Side-chain changes in a minibinder against a Pseudomonas fimbrial-type adhesion domain

The starting design was a helical minibinder of 75 residues, set against the strands and loops of a fimbrial-type adhesion domain-containing protein from Pseudomonas. All structures and binding effects described here are model predictions, not laboratory findings.

Target sequence: MGKRFLWVIAGWTFCHHAAAYDVLVNINGAIAANGCMVSFASQQMTVDFGNVATKQFYASNIPWGKQKFVIGLERCGGDATAVKVSFQGAADTDNAYLLQLTQGDGIATGLAIEILDVNSEAIPINTQSSAFTITPAVVTNELLFYAQYRSTASTVTAGPANATANFVLEYQ

Starting design: DDDEPFDGPKLIAKYLEKIKAAPDDAARAALFREFMRRLRKSGNPDYKAYKNSGISNFHSPFENDAVFEEVVASV

Co-folded model of the target and the binder:
Amino acid sequence: MGKRFLWVIAGWTFCHHAAAYDVLVNINGAIAANGCMVSFASQQMTVDFGNVATKQFYASNIPWGKQKFVIGLERCGGDATAVKVSFQGAADTDNAYLLQLTQGDGIATGLAIEILDVNSEAIPINTQSSAFTITPAVVTNELLFYAQYRSTASTVTAGPANATANFVLEYQ
Amino acid sequence: DDDEPFDGPKLIAKYLEKIKAAPDDAARAALFREFMRRLRKSGNPDYKAYKNSGISNFHSPFENDAVFEEVVASV
């Protein structure tokens, strides 16, 4: 069991003056007997990007702030040999591949969340990742992803930059 | 190079244990590259799925994420 990351479960947090924020990932669907159990730490995760300076986004389509996160799968006792993941949420209006920031007064503009696979290649929101094989002898099969900001406009304005997505597992 | 059939899950489990036991990230990177060499040599049609799973399971023993990501980019 590779327990090296403990995700802090936190509710919605509004930043006062900085881009410190929580990303809540909710689990939808049942933990099926023919699949794996999602680890407790992975059932609600927060990815912390820290403080983000707007000057990093000198043009549209600029990525910044890549952070890894992991979905842990345990007790893979079913006949499933592989799994794919989709991240579901509101698509950004300027770039439908990206996860839209939580809407509200004073939020950052020109910015959205990009989710990346293990090869740092984009996984469009509401689409499936490539497959991961399940290794039965491994106690916790870790599914590695990254999240980062990506500008959607030439000018990015400062403000809260939080977002929420659910993940859905498809066992094969 | 034995005549044993390729077994992707067994290969991943074997190299994960080796990587966990390695003394530093340089040794972990060398083992990761060795895993990839053996995976490529197998010619297995599910190569991409086994590569993804290897990457995904091998990340946690690495002490420096930047070293891990550099290895992934090189393989």

The binder's helix 3 made most of the contacts, running from target loop residues Val118, Asn119 and Ser130 through Thr133 to target strand residues Glu142 and Leu144. Helix 1 rested on target Thr135 and Val138, while helix 4 reached target Lys66, Lys68, Leu144 and Tyr146. Each trial made several swaps in the parent, the best design so far, and was compared with it. Below, residues belong to the binder unless labelled as the target's.

Trial 1 made Leu16→Ile and His59→Lys, and ranked far lower. No reliable binding pose emerged, leaving only the old contacts to reason from. Leu16 in helix 1 had rested on target Val138. His59 in helix 3 had hydrogen-bonded to target Lys68 and Glu142 and lain against target Leu144. Histidine can both donate and accept hydrogen bonds, whereas lysine only donates and might repel target Lys68.

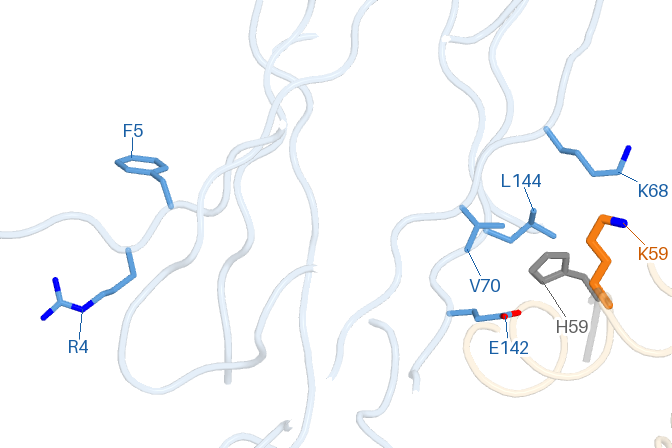
His59→Lys near target Lys68, Val70, Glu142 and Leu144, with the old side chain gray, the new one orange and target residues blue. Each close-up shows one of several predicted models, with close polar atoms joined by dashes; the text follows the consensus of the predictions, so the two can differ.

Trial 2 combined Ala49→Gln, Asn52→Ile, Ser60→Leu and Phe68→Arg. The calculation strongly disfavored it and could not place it with confidence. In helix 3, Ala49 had touched target Ala131, Asn52 had hydrogen-bonded to target Asn119, Ser130 and the Ala131 backbone, and Ser60 had bonded to target Glu142. Isoleucine and leucine side chains cannot form such bonds. In helix 4, arginine put a charge where Phe68 had covered target Leu144. Any of these changes could have contributed.

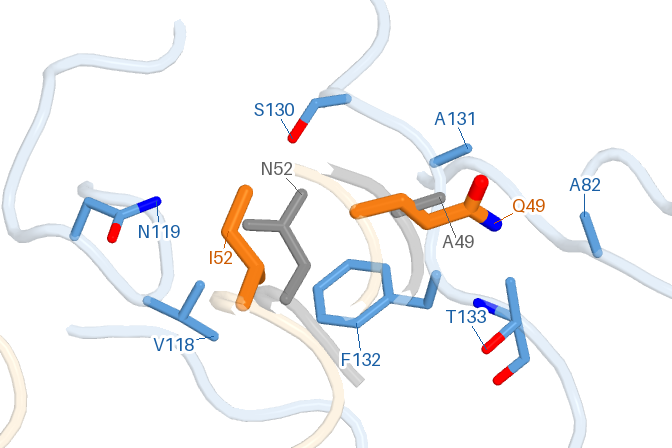
Asn52→Ile and Ala49→Gln, laid onto the parent's pose, near target Val118, Asn119 and Ser130 through Thr133.

In trial 3, Pro9→Tyr, Ala49→Arg, Ser53→Asn and Asn57→His greatly underperformed in silico, with no dependable pose. Pro9 in helix 1 had rested on target Thr135. In helix 3, Ser53 had hydrogen-bonded to the backbone and side chain of target Thr133, and Asn57 to the backbone of target Glu142. Every replacement was larger, so crowding was a plausible cause.

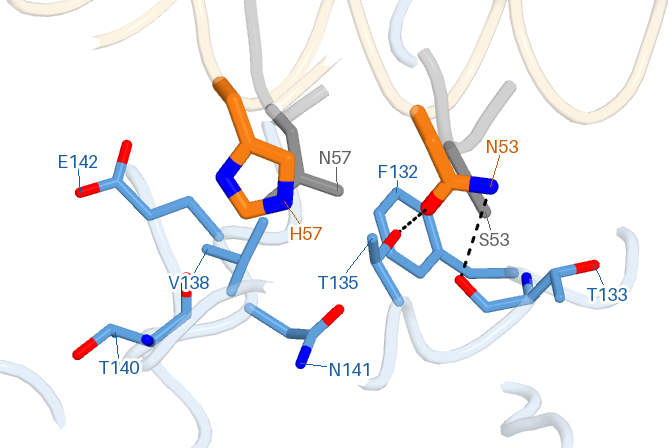
Asn57→His and Ser53→Asn near target Phe132, Thr133, Thr135 and Glu142.

Trial 4 introduced Lys20→Arg, Asp65→Leu, Phe68→Leu and Glu69→Tyr, and ranked much worse. Its placement was uncertain. Lys20 in helix 1 had made no lasting target contact, but Asp65 and Glu69 in helix 4 had formed salt bridges with target Lys68 and Lys66, respectively. Removing both charges while shrinking the side chain over target Leu144 may have loosened that helix's hold.

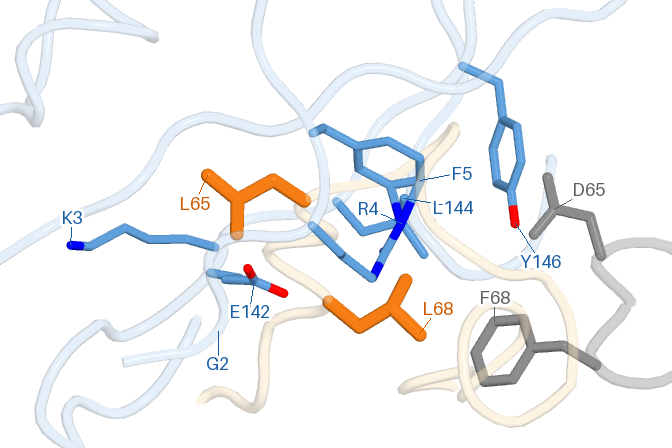
Phe68→Leu and Asp65→Leu, overlaid on the parent's pose, near target Glu142, Leu144 and Tyr146.

Trial 5 paired Pro9→His with Asn52→Ile and was heavily disfavored, again without a trustworthy pose. Isoleucine might preserve the packing of Asn52 against target Val118 and Phe132, but not its side-chain hydrogen bonds. The bulkier, polar histidine beside target Thr135 could also have been responsible.

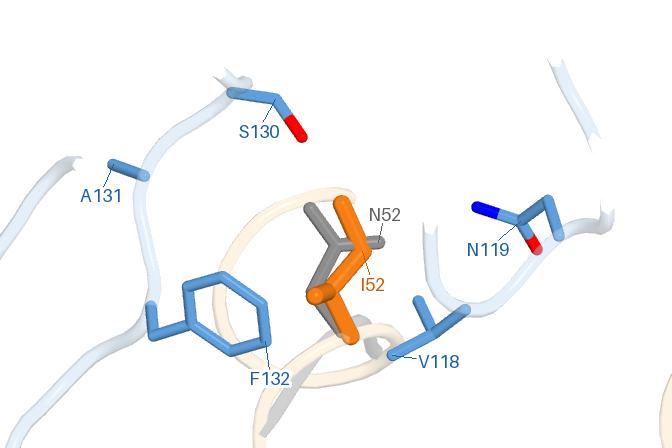
Asn52→Ile, placed on the parent's pose, among target Val118, Asn119, Ser130, Ala131 and Phe132.

With Ile19→Leu and Met36→Ile, trial 6 ranked far below the parent and found no settled pose. These positions, in helices 1 and 2, had no regular contact with the target, so the interface did not explain the result. Altered packing within the binder was one possibility.

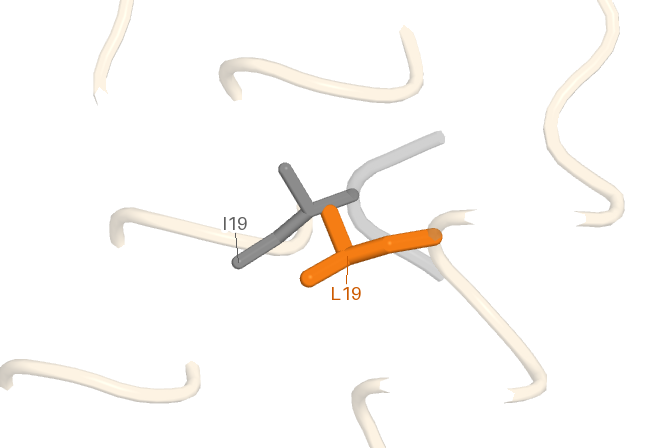
Ile19→Leu, laid onto the parent's pose, with no target residue close enough to draw.

Trial 7 made Lys20→Glu, Met36→Ile, Ser53→Ala and Ser60→Arg, and ranked lower. Positions 20 and 36 stayed clear of the target. Arg60 replaced a hydrogen bond to target Glu142 with a salt bridge and packing, and the Ala49 backbone gained a bond to target Thr133. Ala53 still touched that threonine but lost the serine's hydrogen bonds, which may have outweighed the gains. Since this variant held a pose, Ile36 alone did not always prevent one.

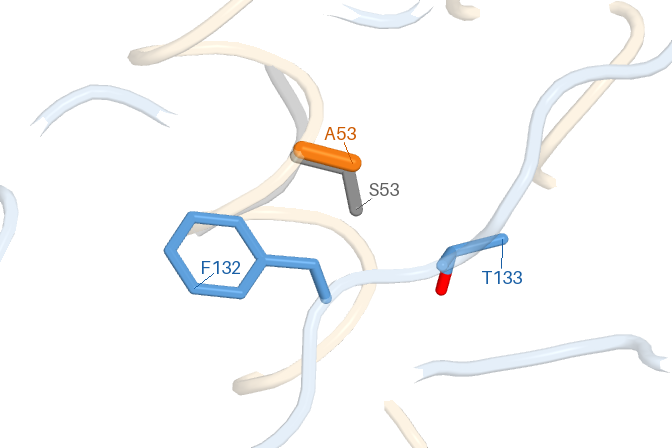
Ser53→Ala beside target Phe132 and Thr133.

Trial 8 brought together Ala13→Gly, Asn52→Leu, Ile55→Phe and Glu69→Asp. It underperformed badly in silico and yielded no credible pose. Ala13 had only grazed the target loop around Ala137, but glycine tends to destabilize a helix such as helix 1. Leucine removed the amide at position 52, phenylalanine added bulk where Ile55 in helix 3 met target Val118, and aspartate shortened the reach toward target Lys66. Their effects could not be separated.

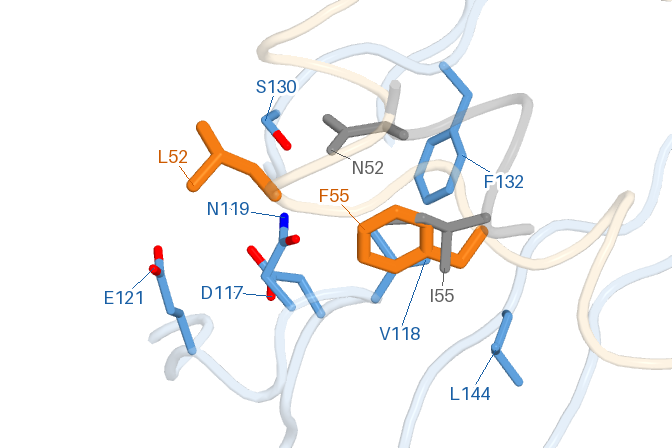
Asn52→Leu and Ile55→Phe, superposed on the parent's pose, near target Val118, Asn119, Ser130 and Phe132.

In trial 9, Ser56→Glu and Glu69→Gln ranked much lower, and the complex was not reliably modelled. Ser56 in helix 3 had sat against target Phe132 and hydrogen-bonded to the backbone of target Glu142 and Leu144. Such a close approach probably left little room for a long, charged side chain. Glutamine also removed the charge that had paired with target Lys66.

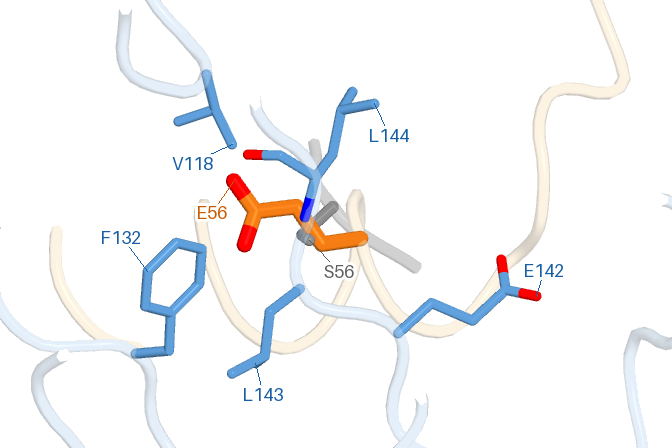
Ser56→Glu, laid onto the parent's pose, near target Phe132, Glu142, Leu143 and Leu144.

Trial 10 made Asp3→Asn, Asn57→Gln, Ser60→Arg and Asp65→Glu, and outperformed the parent in silico. Arg60 formed a salt bridge with target Glu142, and the longer Glu65 kept the bridge to target Lys68. Asn3, in a loop, stayed off the target, while Gln57 gave up the bond to the target Glu142 backbone and only brushed that region. Pro9 gained packing on target Pro136, as did His59 on target Lys68, but Ile12 and Leu16 lost theirs. Better charge pairing was a reasonable explanation, although Arg60 had not been enough in trial 7. All four swaps were carried into the new parent.

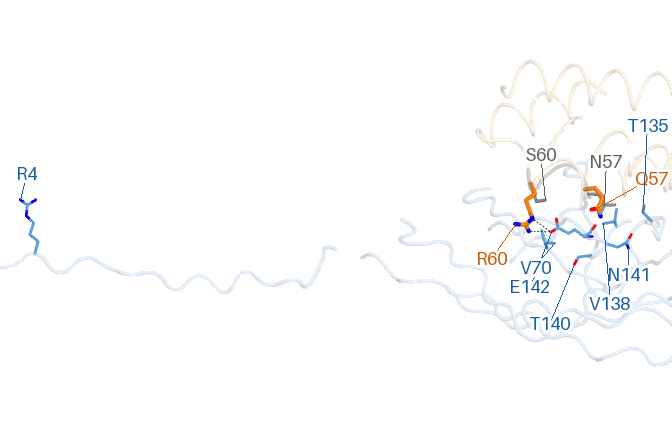
Asn57→Gln and Ser60→Arg near target Val138, Thr140, Asn141 and Glu142.

Trial 11 tested Ala30→Lys, Lys48→Glu, Ser53→Ala and His59→Tyr, and ranked worse. Position 30 in helix 2 remained away from the target, and position 48 in helix 3 remained marginal. Tyr59 kept the hydrogen bond to target Glu142 and added packing on target Val70, but lost the bond to target Lys68, against which Glu65 also stopped packing. Ala53 again lacked hydrogen bonds to target Thr133. New contacts from Ala49 and Tyr50 to that threonine apparently did not compensate.

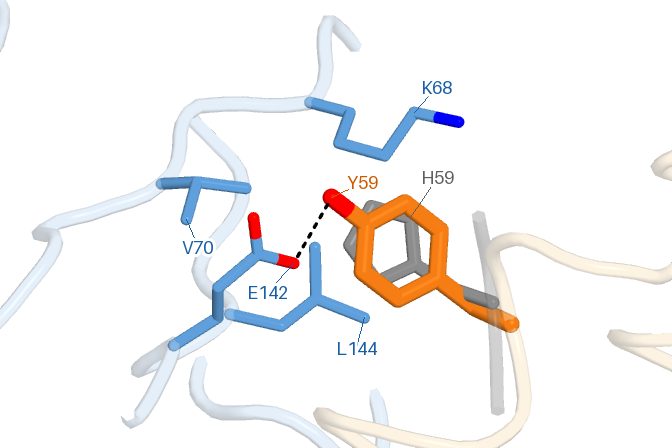
His59→Tyr among target Lys68, Val70, Glu142 and Leu144.

The calculation strongly disfavored trial 12, Tyr50→Asp with Glu65→Asp, and gave it no firm pose. The Tyr50 ring in helix 3 had lain against target Thr133, and a small, charged aspartate would probably cover it poorly. Asp65 had bridged to target Lys68 in the starting design, making position 50 the likelier cause, though this was not isolated.

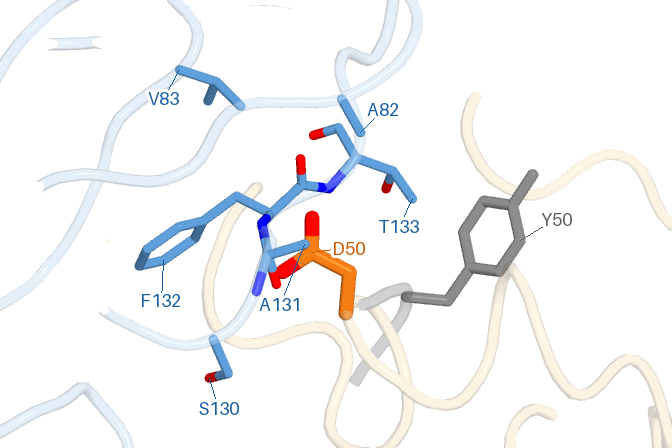
Tyr50→Asp, overlaid on the parent's pose, near target Ala131, Phe132 and Thr133.

Trial 13 introduced Ile55→Trp, Gln57→Trp, Arg60→Tyr and Val72→Tyr, and ranked far worse, with its position on the target unresolved. Ile55 had rested on target Val118, which Val72 in helix 4 only skimmed, and Gln57 had been near target Thr140. Large rings may not have fitted these spaces, and tyrosine could not retain the salt bridge to target Glu142.

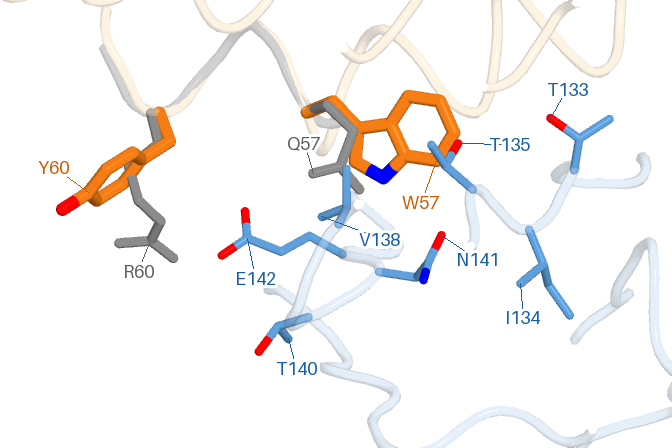
Gln57→Trp and Arg60→Tyr, placed on the parent's pose, near target Thr135, Val138, Thr140 and Glu142.

In trial 14, Leu16→Met, Lys48→Leu, Asn52→Asp and Ser53→Thr underperformed by a wide margin in silico. No convincing pose was found. Leu16 and Lys48 had made only glancing contact, directing suspicion to the other swaps. Aspartate has the shape of asparagine but lacks its donor group, and threonine adds a methyl group where serine had fitted closely against target Thr133.

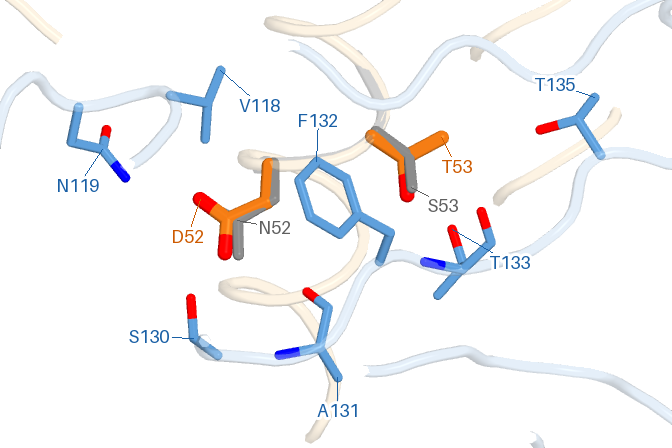
Asn52→Asp and Ser53→Thr, laid onto the parent's pose, near target Asn119 and Ser130 through Thr133.

Trial 15 paired Lys48→Gln with Tyr50→His and ranked higher. Gln48 only skirted target Asn119, Ser130 and Ala131. His50 kept a ring against target Thr133 and added hydrogen bonds to it from both side chain and backbone. The Ala49 backbone also bonded to that threonine, and Pro9 shifted onto it from target Pro136. Ser53 lost its bond to the target Thr133 side chain but kept the one to its backbone, and Glu69 lost its bridge to target Lys66. The richer bonding around the threonine may have driven the gain. Both swaps passed into the parent.

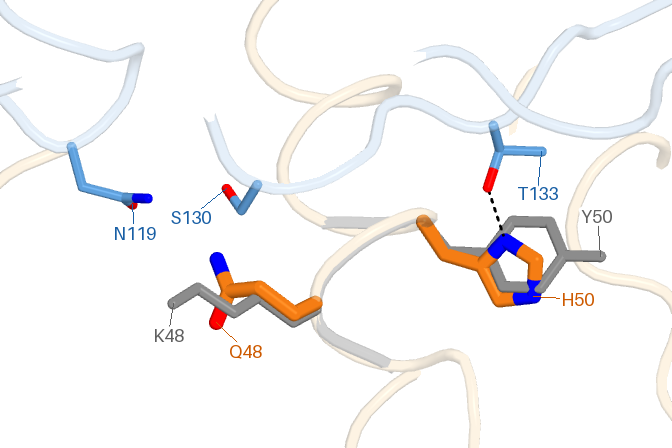
Tyr50→His and Lys48→Gln near target Asn119, Ser130 and Thr133.

Trial 16, Pro9→Glu with Gln57→Asn, ranked much lower. Glu9 lay against target Thr135 and Pro136 but no longer against target Thr133, and Asn57 made only light contact. The hydrogen bonds to target Thr133 gained in trial 15 disappeared, although Glu69 recovered its bridge to target Lys66. Pro9 may have helped seat the binder around the threonine, an idea consistent with trials 3 and 5.

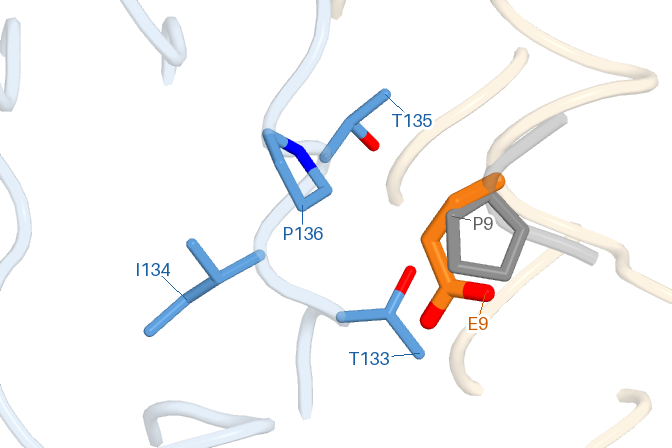
Pro9→Glu beside target Thr133, Ile134, Thr135 and Pro136.

Trial 17 made Lys20→Ala, Met36→Ile, Arg60→Ser and Glu65→Asp, and was sharply disfavored, with no secure pose. It removed the salt bridge to target Glu142 and shortened the partner of target Lys68. Yet Ser60 and Asp65 had supported a pose in the starting design, so the swaps away from the interface, or the changed surroundings, may also have mattered.

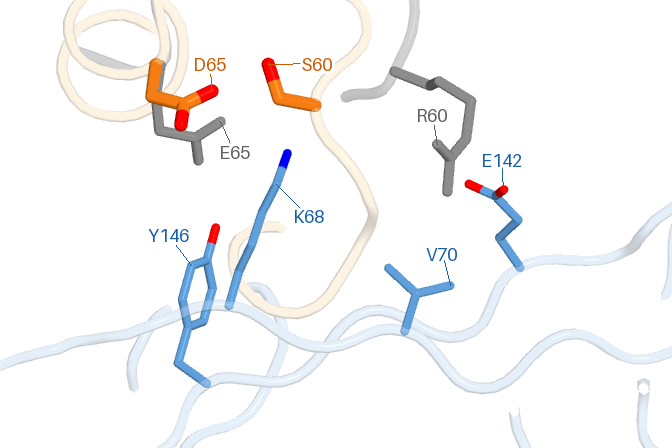
Arg60→Ser and Glu65→Asp, superposed on the parent's pose, near target Lys68, Val70, Glu142 and Tyr146.

The best design overall came from trial 15. It carried Asp3→Asn, Lys48→Gln, Tyr50→His, Asn57→Gln, Ser60→Arg and Asp65→Glu, ranked better than the start, and had a confidently predicted interface.

Final design: DDNEPFDGPKLIAKYLEKIKAAPDDAARAALFREFMRRLRKSGNPDYQAHKNSGISQFHRPFENEAVFEEVVASV

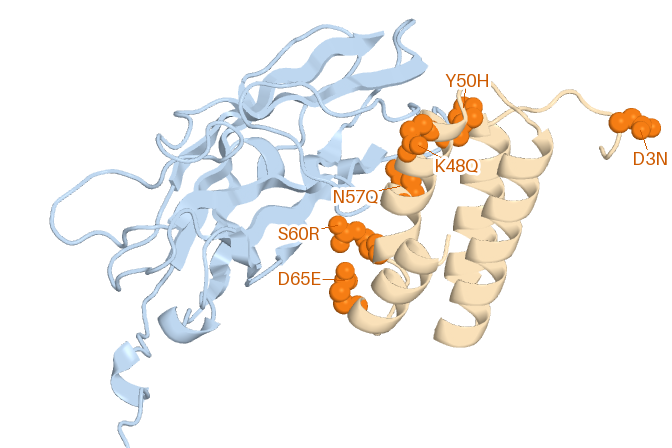
The whole final complex, with the target pale blue, the binder pale orange and side chains that differ from the start as orange spheres.

The predictions favored a binder whose helix 3 made close, polar contacts with this target. Around target Thr133, they favored a hydrogen-bonding ring at position 50, small Ala49 and Ser53, and Pro9 and Ile12 packing from helix 1. They favored the Asn52 amide for target Asn119, Ser130 and Ala131, and a small hydroxyl side chain at position 56 against the target Leu144 backbone. The charged patch was best matched by Arg60 opposite target Glu142, Glu65 opposite target Lys68, and His59 bonding to both. Ile55 and Phe68 supplied hydrophobic cover for target Val118 and Leu144, while the bridge to target Lys66 appeared dispensable.

The calculation disfavored variants that replaced Pro9, Asn52, Ser53 or His59, put a charge at position 50 or 56, enlarged position 49 or 55, or altered the binder's hydrophobic residues away from the interface. Because every trial combined swaps, these preferences were inferred from patterns and were not isolated at any single position.